Client: The target is o-succinylbenzoate synthase from the Terrabacteria group: MKGYQFTYSVYRRPFRQPLTTSHGTWAIREGIIIQLTDANSRAELGEIAPIPWFGSESIDRAIEWCQQVGDNITKDKIHLIPDDLPACQFGFGSALTALELPPTSTLAPKFDLSGLLPTGAAAIAQLPVLVQRGYSTFKWKIGVLPIAQEEAIWRQLMMAVPIDAKLRLDANGGLTQTAAERWLEICSSEARIEFIEQPLAPEEIEIAIELAAKYHTPIALDESVATFDRIQAAYARGWRGIYVIKPGIAGFPWRLAKFVTQHQLDVVFSAVMETKVGTAAALRLASDLKVTRSLGFGVEDWFDDDM

My starting design is a 75-residue minibinder: SMSPELREASLPMVVRMFKKFLAEARREDGGITPREAFELFYKEFREVMGEAFSAPYPSILQEAYEKVVEEEARQ

Folding the sequences together gives this model.
């Protein structure tokens, strides 16, 4: 019987600036750092970083799981973590994976990251700051101002964005079909637009599939593909565009990796506002999958601590 | 207020924006002067930026205009 010593610590991290989400203001990030220790006293960390409105378990449910585990867990018990606990699956699964690697493996891989622009015309003012910080991929939120105003900003923003850079437009599911089609059309002649992210609500995935077939500008899904079961469902319904995947809530890393490889999914990895522990695990998975698109793991300090 | 380092980073962006604007304006009106194009560009930039149009932008815009005109004169 292969058992690991198990400990965990719940954390609470106030954001420097509360975040606006689909579920209101998110002021405090709660999560769990776990440790597995093998018989040779080698210890590895994992992170459980739930986001319930993206389809993961609540922090309370994750804590209940950790309490039920006790002081020891077997590899078999880790593999039996229920599918309704995708953040627990990632935390335990990534710690287990790390224990099965050589101790000297993996300096942190180097990836290009996307930089987040403010909404509205402030994006033009902030762009030089992000360019100076070394970003070459940027994300700009749309669907927050009247579309005519956003189009006017768009025209200037495209004059401002460097010729070798990429821009992602993120609607967070906030566009009507008519507005989404208008954005897809105006972007069609602009090669620097990498994709439009989640133009429609997750319930409208059939319309998103139709739009992806009709327009040249690539579409990415985020909220629609946030968990492993949602990734599988989107694929089964015919989604073949870009998948913005949040590994921290996408279940066991090996299962996600197998599915991505088997179906040759076009992926972008993005953060779940985790600590360095969860980020390292996500970057290891991105390295294993040879992800080439810039990652949605901003280097901005969301928190005052250095976790 | 914009730091000198950040102002220095913003100038190339505005130069790039004005060069693209000027090229488009010339396609629509081959007789347009750089000064005339700049007056239109300045107005549109200010309108689009709205509240983001801060105190350093007038001087940045003027410097970008002068840089583009000087470059064309040397060609």
């Amino acid at each position: 019987m292969k058992g690991y010593q198990f400990t965990y610590s719940v954390y609470r991290r106030p954001f420097r600036q509360p975040l606006t989400t689909s579920h209101g203001t998110w002021a405090i990030r709660e999560g769990i750092i776990i440790q597995l220790t093998d018989a040779n006293s080698r210890a590895e960390l994992g992170e459980i970083a739930p986001i319930p409105w993206f389809g993961s378990e609540s922090i309370d449910r994750a804590i209940e799981w950790c309490q039920q585990v006790g002081d020891n867990i077997t590899k078999d018990k880790i593999h039996l973590i229920p599918d309704d606990l995708p953040a627990c699956q990632f935390g335990f699964g990534s710690a287990l994976t790390a224990l099965e690697l050589p101790p000297t493996s993996t300096l942190a891989p180097k990836f290009d990251l996307s930089g987040l622009l403010p909404t509205g015309a402030a994006a033009i003012a902030q762009l030089p700051v992000l360019v100076q910080r070394g970003y070459s991929t940027f994300k700009w939120k749309i669907g927050v101002l009247p579309i005519a105003q956003e189009e006017a900003i768009w025209r200037q923003l495209m004059m401002a964005v460097p010729i070798d850079a990429k821009l992602r437009l993120d609607a967070n599911g906030g566009l009507t079909q008519t507005a989404a089609e208008r954005w897809l059309e105006i972007c069609s002649s602009e090669a620097r637009i990498e994709f439009i992210e989640q133009p429609l609500a997750p319930e409208e995935i059939e319309i998103a599939i139709e739009l992806a077939a009709k327009y040249h500008t690539p579409i990415a899904l985020d909220e629609s593909v946030a968990t492993f079961d949602r990734i599988q469902a989107a694929y089964a319904r015919g989604w073949r565009g870009i998948y913005v995947i949040k590994p921290g809530i996408a279940g066991f890393p090996w299962r996600l990796a197998k599915f991505v490889t088997q179906h040759q999914l076009d992926v972008v990895f993005s953060a779940v506002m985790e600590t360095k522990v969860g980020t390292a695990a996500a970057l290891r998975l991105a390295s294993d999958l040879k992800v080439t698109r810039s990652l949605g793991f901003g280097v901005e300090d969301w928190f005052d601590d250095d976790m | 207020s914009m730091s000198p380092e950040l102002r220095e980073a913003s100038l190339p962006m505005v130069v790039r924006m004005f060069k693209k604007f000027l090229a488009e304006a010339r396609r629509e009106d081959g007789g347009i002067t750089p000064r005339e194009a700049f007056e239109l560009f300045y107005k549109e930039f200010r309108e689009v930026m709205g509240e983001a149009f801060s105190a350093p932008y007038p001087s940045i815009l003027q410097e970008a205009y002068e840089k583009v005109v000087e470059e064309e004169a040397r060609q």

Where do they meet?

Consultant: At a largely hydrophobic patch formed by two helical stretches of the target, Ala121 to Gln132 and Ala152 to Ala160, plus the loop residues Val161 and Pro162. From the binder's first helix, Met13 lies against the target's Ile124, Leu127, Pro128 and Ala160, with Arg16, Met17, Lys20 and Phe21 gathered around target Met159 and its neighbours. The second helix contributes Glu44, Phe45, Val48 and Met49. All structures and binding effects here are computed, not measured, and may be mistaken.

Client: What does the first round, E5S/S10T, do?

Consultant: Predicted affinity rises, and this becomes the baseline. Binder Glu5 hardly reaches target Gln132, whereas the shorter Ser5 hydrogen-bonds to it, including through the backbone. Thr10 adds a methyl group and settles against target Pro128, although binder Met13 loses touch with Ile124. Either swap could account for the gain.

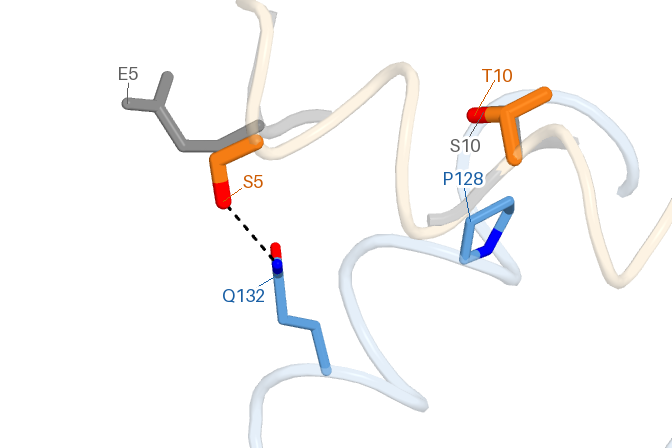
E5S/S10T beside target Pro128 and Gln132, with old side chains gray, new ones orange and target residues blue. These views use one predicted model apiece and draw its polar contacts as dashes; a bond that most other predictions lack is treated as absent in the text.

Client: And F21Y/E44A?

Consultant: Predicted affinity falls sharply, and no reliable binding arrangement emerges. In the baseline, binder Phe21 rests on target Met159, while Glu44 makes a salt bridge to Arg155 and a backbone hydrogen bond to Gln156. Alanine cannot form that bridge, and tyrosine brings a polar hydroxyl to a greasy contact. Either might be responsible.

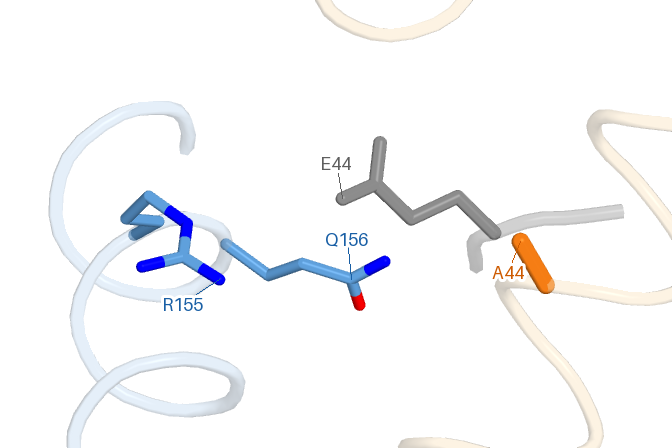
E44A with target Arg155 and Gln156.

Client: What about M49F/F53L?

Consultant: The pair is predicted to be very harmful, leaving the binder's placement uncertain. Its flexible Met49 fits against target Ile124 and Ala125, where a rigid ring may be too bulky. Phe53, in a binder loop, has no consistent target contact, but replacing it could disturb the binder's own packing.

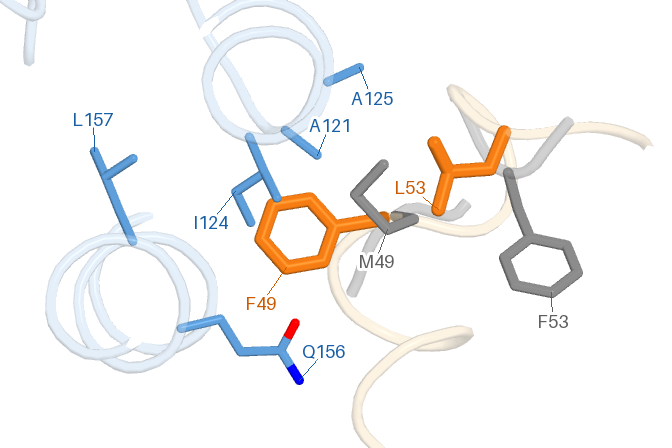
M49F/F53L laid onto the earlier pose, with target Ala121, Ile124, Ala125, Gln156 and Leu157.

Client: How does K20T/A52L fare?

Consultant: Predicted affinity increases, so both swaps join the baseline. Binder Thr20 keeps the contact Lys20 makes with target Met159, without holding a positive charge near target Arg192. In the binder's loop, Leu52 covers target Ala121 and Ala122, which Ala52 only grazes. Less repulsion and more buried hydrophobic surface are both plausible causes. Binder Ala9 also gains contact with Gln132, while Met49 loses Ala125.

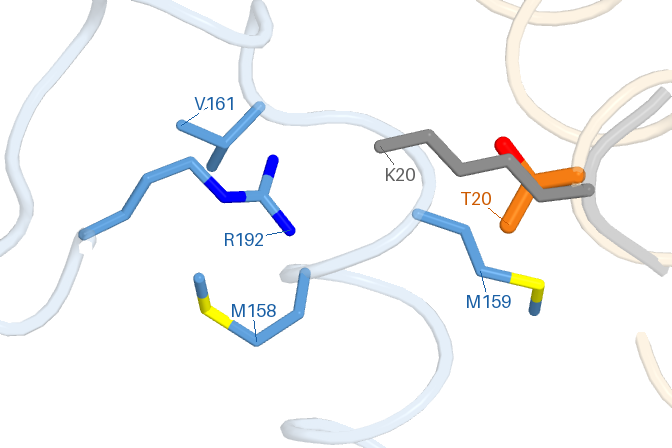
K20T with target Met158, Met159, Val161 and Arg192.

Client: What happens with T20R/F45V?

Consultant: Predicted affinity drops steeply, with no trustworthy pose. Arginine replaces the binder threonine lying on Met159 and could restore the repulsion with target Arg192. Valine, meanwhile, removes the ring that binder Phe45 lays against target Gln156, and it is less comfortable in a helix.

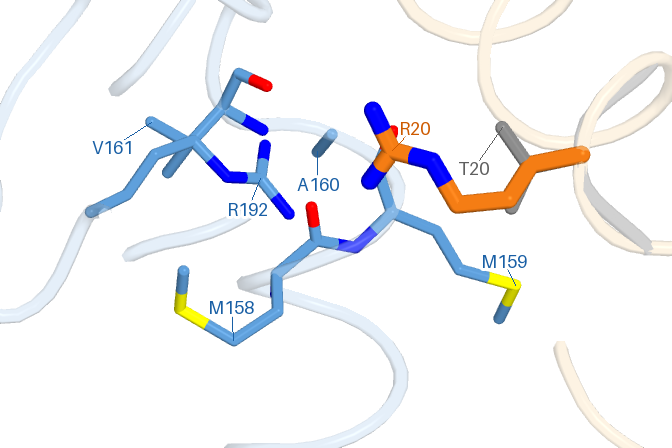
T20R laid onto the earlier pose, with target Met158, Met159, Ala160, Val161 and Arg192.

Client: And A9F/E44Q?

Consultant: There is a large fall in predicted affinity, and the complex is poorly defined. Binder Ala9 sits close against target Gln132, probably leaving little room for a phenyl ring. Glu44 only brushes Gln156 in this baseline, so crowding at position 9 is the more obvious explanation, though losing the charge may matter too.

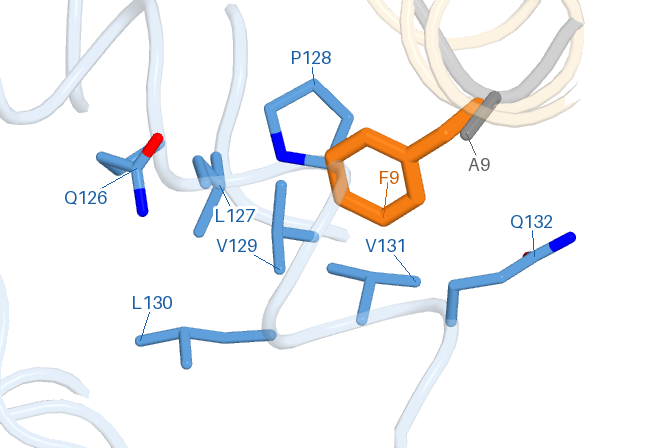
A9F laid onto the earlier pose, with target residues Gln126 through Gln132.

Client: What comes of M13Q/F45Y?

Consultant: Predicted affinity decreases greatly, and the binder finds no convincing position. In the baseline its Met13 nestles among target Ile124, Leu127, Pro128 and Ala160. Glutamine is similar in length, but its amide would probably lack hydrogen-bond partners there. Tyr45 also adds a hydroxyl to the ring facing target Gln156, so the blame may be shared.

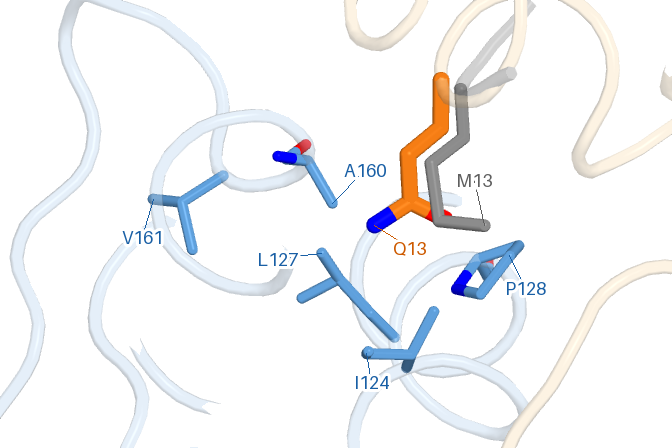
M13Q laid onto the earlier pose, with target Ile124, Leu127, Pro128, Ala160 and Val161.

Client: How about M13L/V48Y?

Consultant: These are predicted to be strongly harmful, again without a dependable pose. Leucine keeps binder position 13 hydrophobic, but its branch may fit the pocket less well. Binder Val48 is tucked against target Ala152, Ile153 and Gln156, a space that tyrosine could easily overfill.

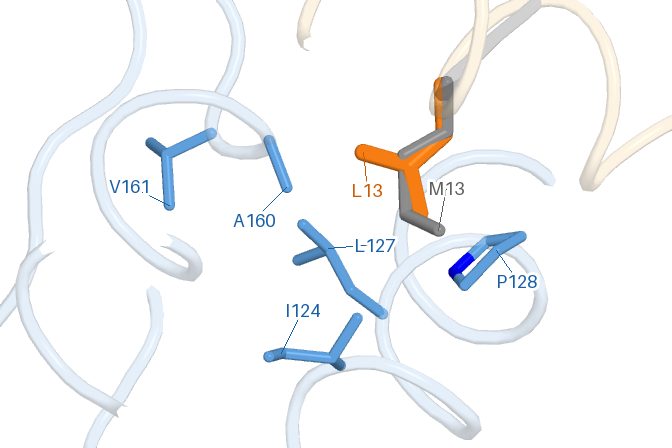
M13L laid onto the earlier pose, with target Ile124, Leu127, Pro128, Ala160 and Val161.

Client: And M13L/F21D?

Consultant: Predicted affinity falls a long way. The binder shifts to another pose, with its Leu13 on target Ala43 and Leu45 and its Asp21 in a salt bridge with target Lys276. Those contacts replace the ones with the original pocket and Met159. Putting a charge where Phe21 meets a hydrophobic side chain plausibly disfavors the old site, and leucine may contribute.

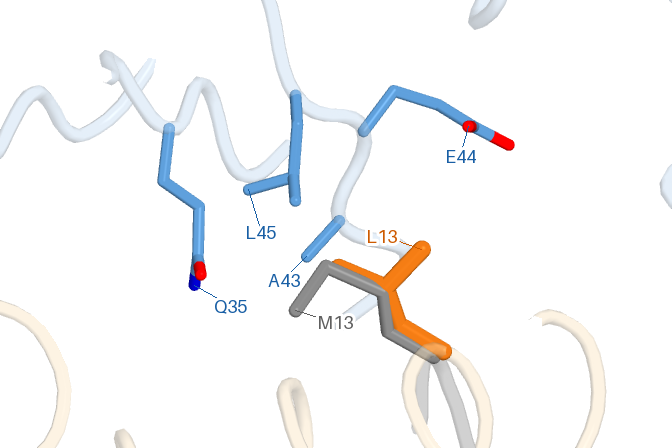
M13L with the old binder laid onto the new pose, beside target Gln35, Ala43, Glu44 and Leu45.

Client: What does R16K/F21A do?

Consultant: It brings a marked decrease in predicted affinity. Binder Arg16 hydrogen-bonds to the backbone of target Ala160 and leans on Pro162. Lys16 bonds to the Val161 backbone instead, and its charge comes near target Arg192. Binder Ala21 has no lasting hold on Met159, and Ala9 slips off Gln132. Repulsion and lost packing probably both count.

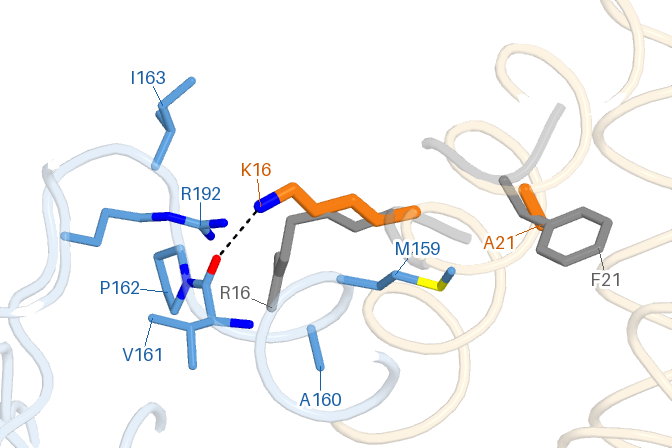
R16K/F21A with target Met159, Ala160, Val161, Pro162, Ile163 and Arg192.

Client: And T10M/R16Y?

Consultant: Predicted affinity falls substantially. Binder Met10 reaches target Ala125 and Pro128, where Thr10 by now makes only glancing contact with Pro128. Tyr16 lies on target Met159 and Ala160, but gives up arginine's hydrogen bond and its Pro162 contact. Binder Met13 also loses Leu127. The new packing apparently cannot make up for those losses.

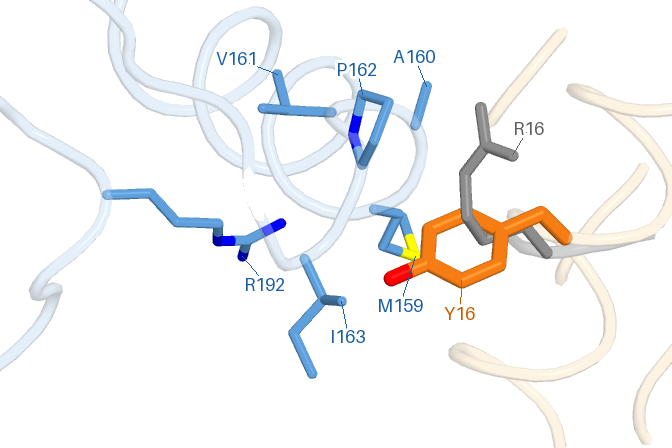
R16Y with target Met159, Ala160, Val161, Pro162, Ile163 and Arg192.

Client: What about M13I/F21A?

Consultant: This pair is predicted to be very harmful. Binder Ile13 keeps target Pro128 and Ala160 and picks up Val131, but misses Ile124 and Leu127, suggesting that it lacks methionine's reach. Ala21 does touch Met159 here, with much less surface to offer than phenylalanine, and binder Phe45 comes away from Gln156.

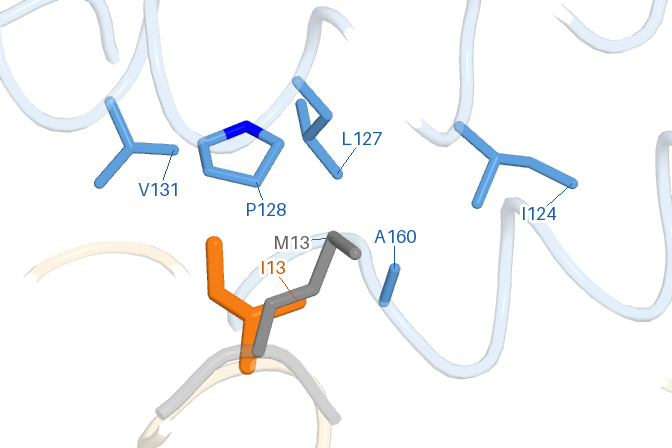
M13I with target Ile124, Leu127, Pro128, Val131 and Ala160.

Client: How does L6A/M49Q turn out?

Consultant: Predicted affinity decreases sharply, and no clear docking remains. The baseline has binder Leu6 on target Val129 and Met49 on Ile124. Shrinking one and making the other polar probably weakens two separate hydrophobic contacts at once.

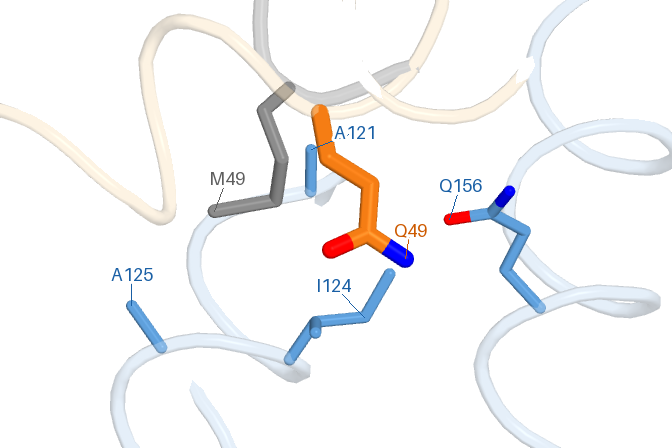
M49Q laid onto the earlier pose, with target Ala121, Ile124, Ala125 and Gln156.

Client: And M13K/M49A?

Consultant: Predicted affinity plunges, with no credible pose. Lysine would put a charge into the nonpolar pocket that binder Met13 fills, and alanine is likely too short to replace Met49 against target Ile124, which both methionines touch.

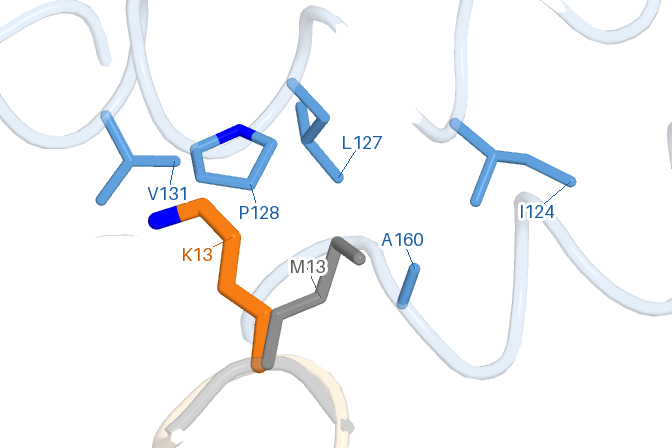
M13K laid onto the earlier pose, with target Ile124, Leu127, Pro128, Val131 and Ala160.

Client: What does P12A/L40K do?

Consultant: Predicted affinity rises, making this the new baseline. Neither binder position touches the target consistently, before or after, so the contacts don't explain it. Replacing a proline may steady the first helix, and lysine may suit an exposed spot on the second, but that is conjecture.

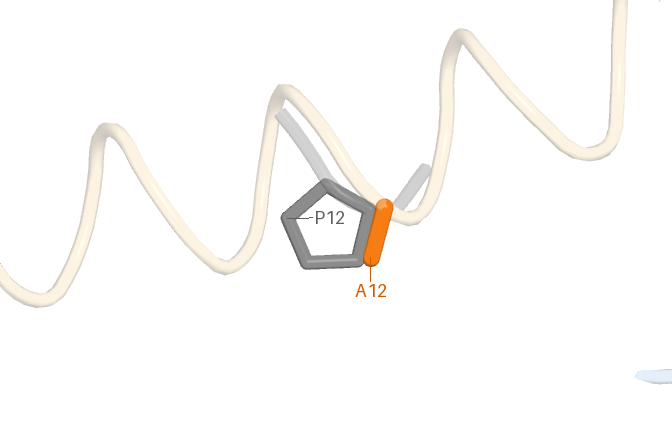
P12A, with no target residue near enough to be drawn.

Client: Which design comes out best overall?

Consultant: The one carrying E5S/S10T, K20T/A52L and P12A/L40K. Its predicted affinity is far above the starting design's, and its interface is modelled with confidence: SMSPSLREATLAMVVRMFKTFLAEARREDGGITPREAFEKFYKEFREVMGELFSAPYPSILQEAYEKVVEEEARQ

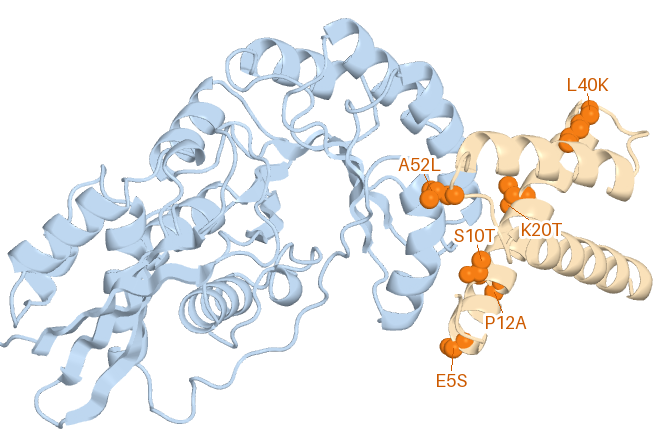
The whole final complex, with the target pale blue, the binder pale orange and side chains that differ from the start as orange spheres.

Client: So what does this target want from a binder?

Consultant: The predictions favor a closely fitted hydrophobic core. Binder Met13 supplies a long, unbranched side chain for the pocket of Ile124, Leu127, Pro128 and Ala160. Met17 and Phe21 cover target Met159, compact Val48 fits against Ala152 and Ile153, and Phe45 and Met49 meet Ile124. Target Gln156 receives packing from Met17, Phe45 and Val48, plus a backbone hydrogen bond from Glu44.

Around the rim, they favor leucines at binder positions 6 and 52, on target Val129 and on Ala121 and Ala122 respectively, and small Ser5 and Ala9 beside Gln132. Arginine suits position 16, although it keeps only its Pro162 contact in the final model, and neutral threonine suits position 20. Away from the interface, Ala12 and Lys40 are favored together.

They argue against polar or charged groups in the core, branching at 13, shrinking Phe21, rings at 9, 48 or 49, and positive charge close to target Arg192. Since every round pairs two swaps, each of these single-position preferences remains an inference.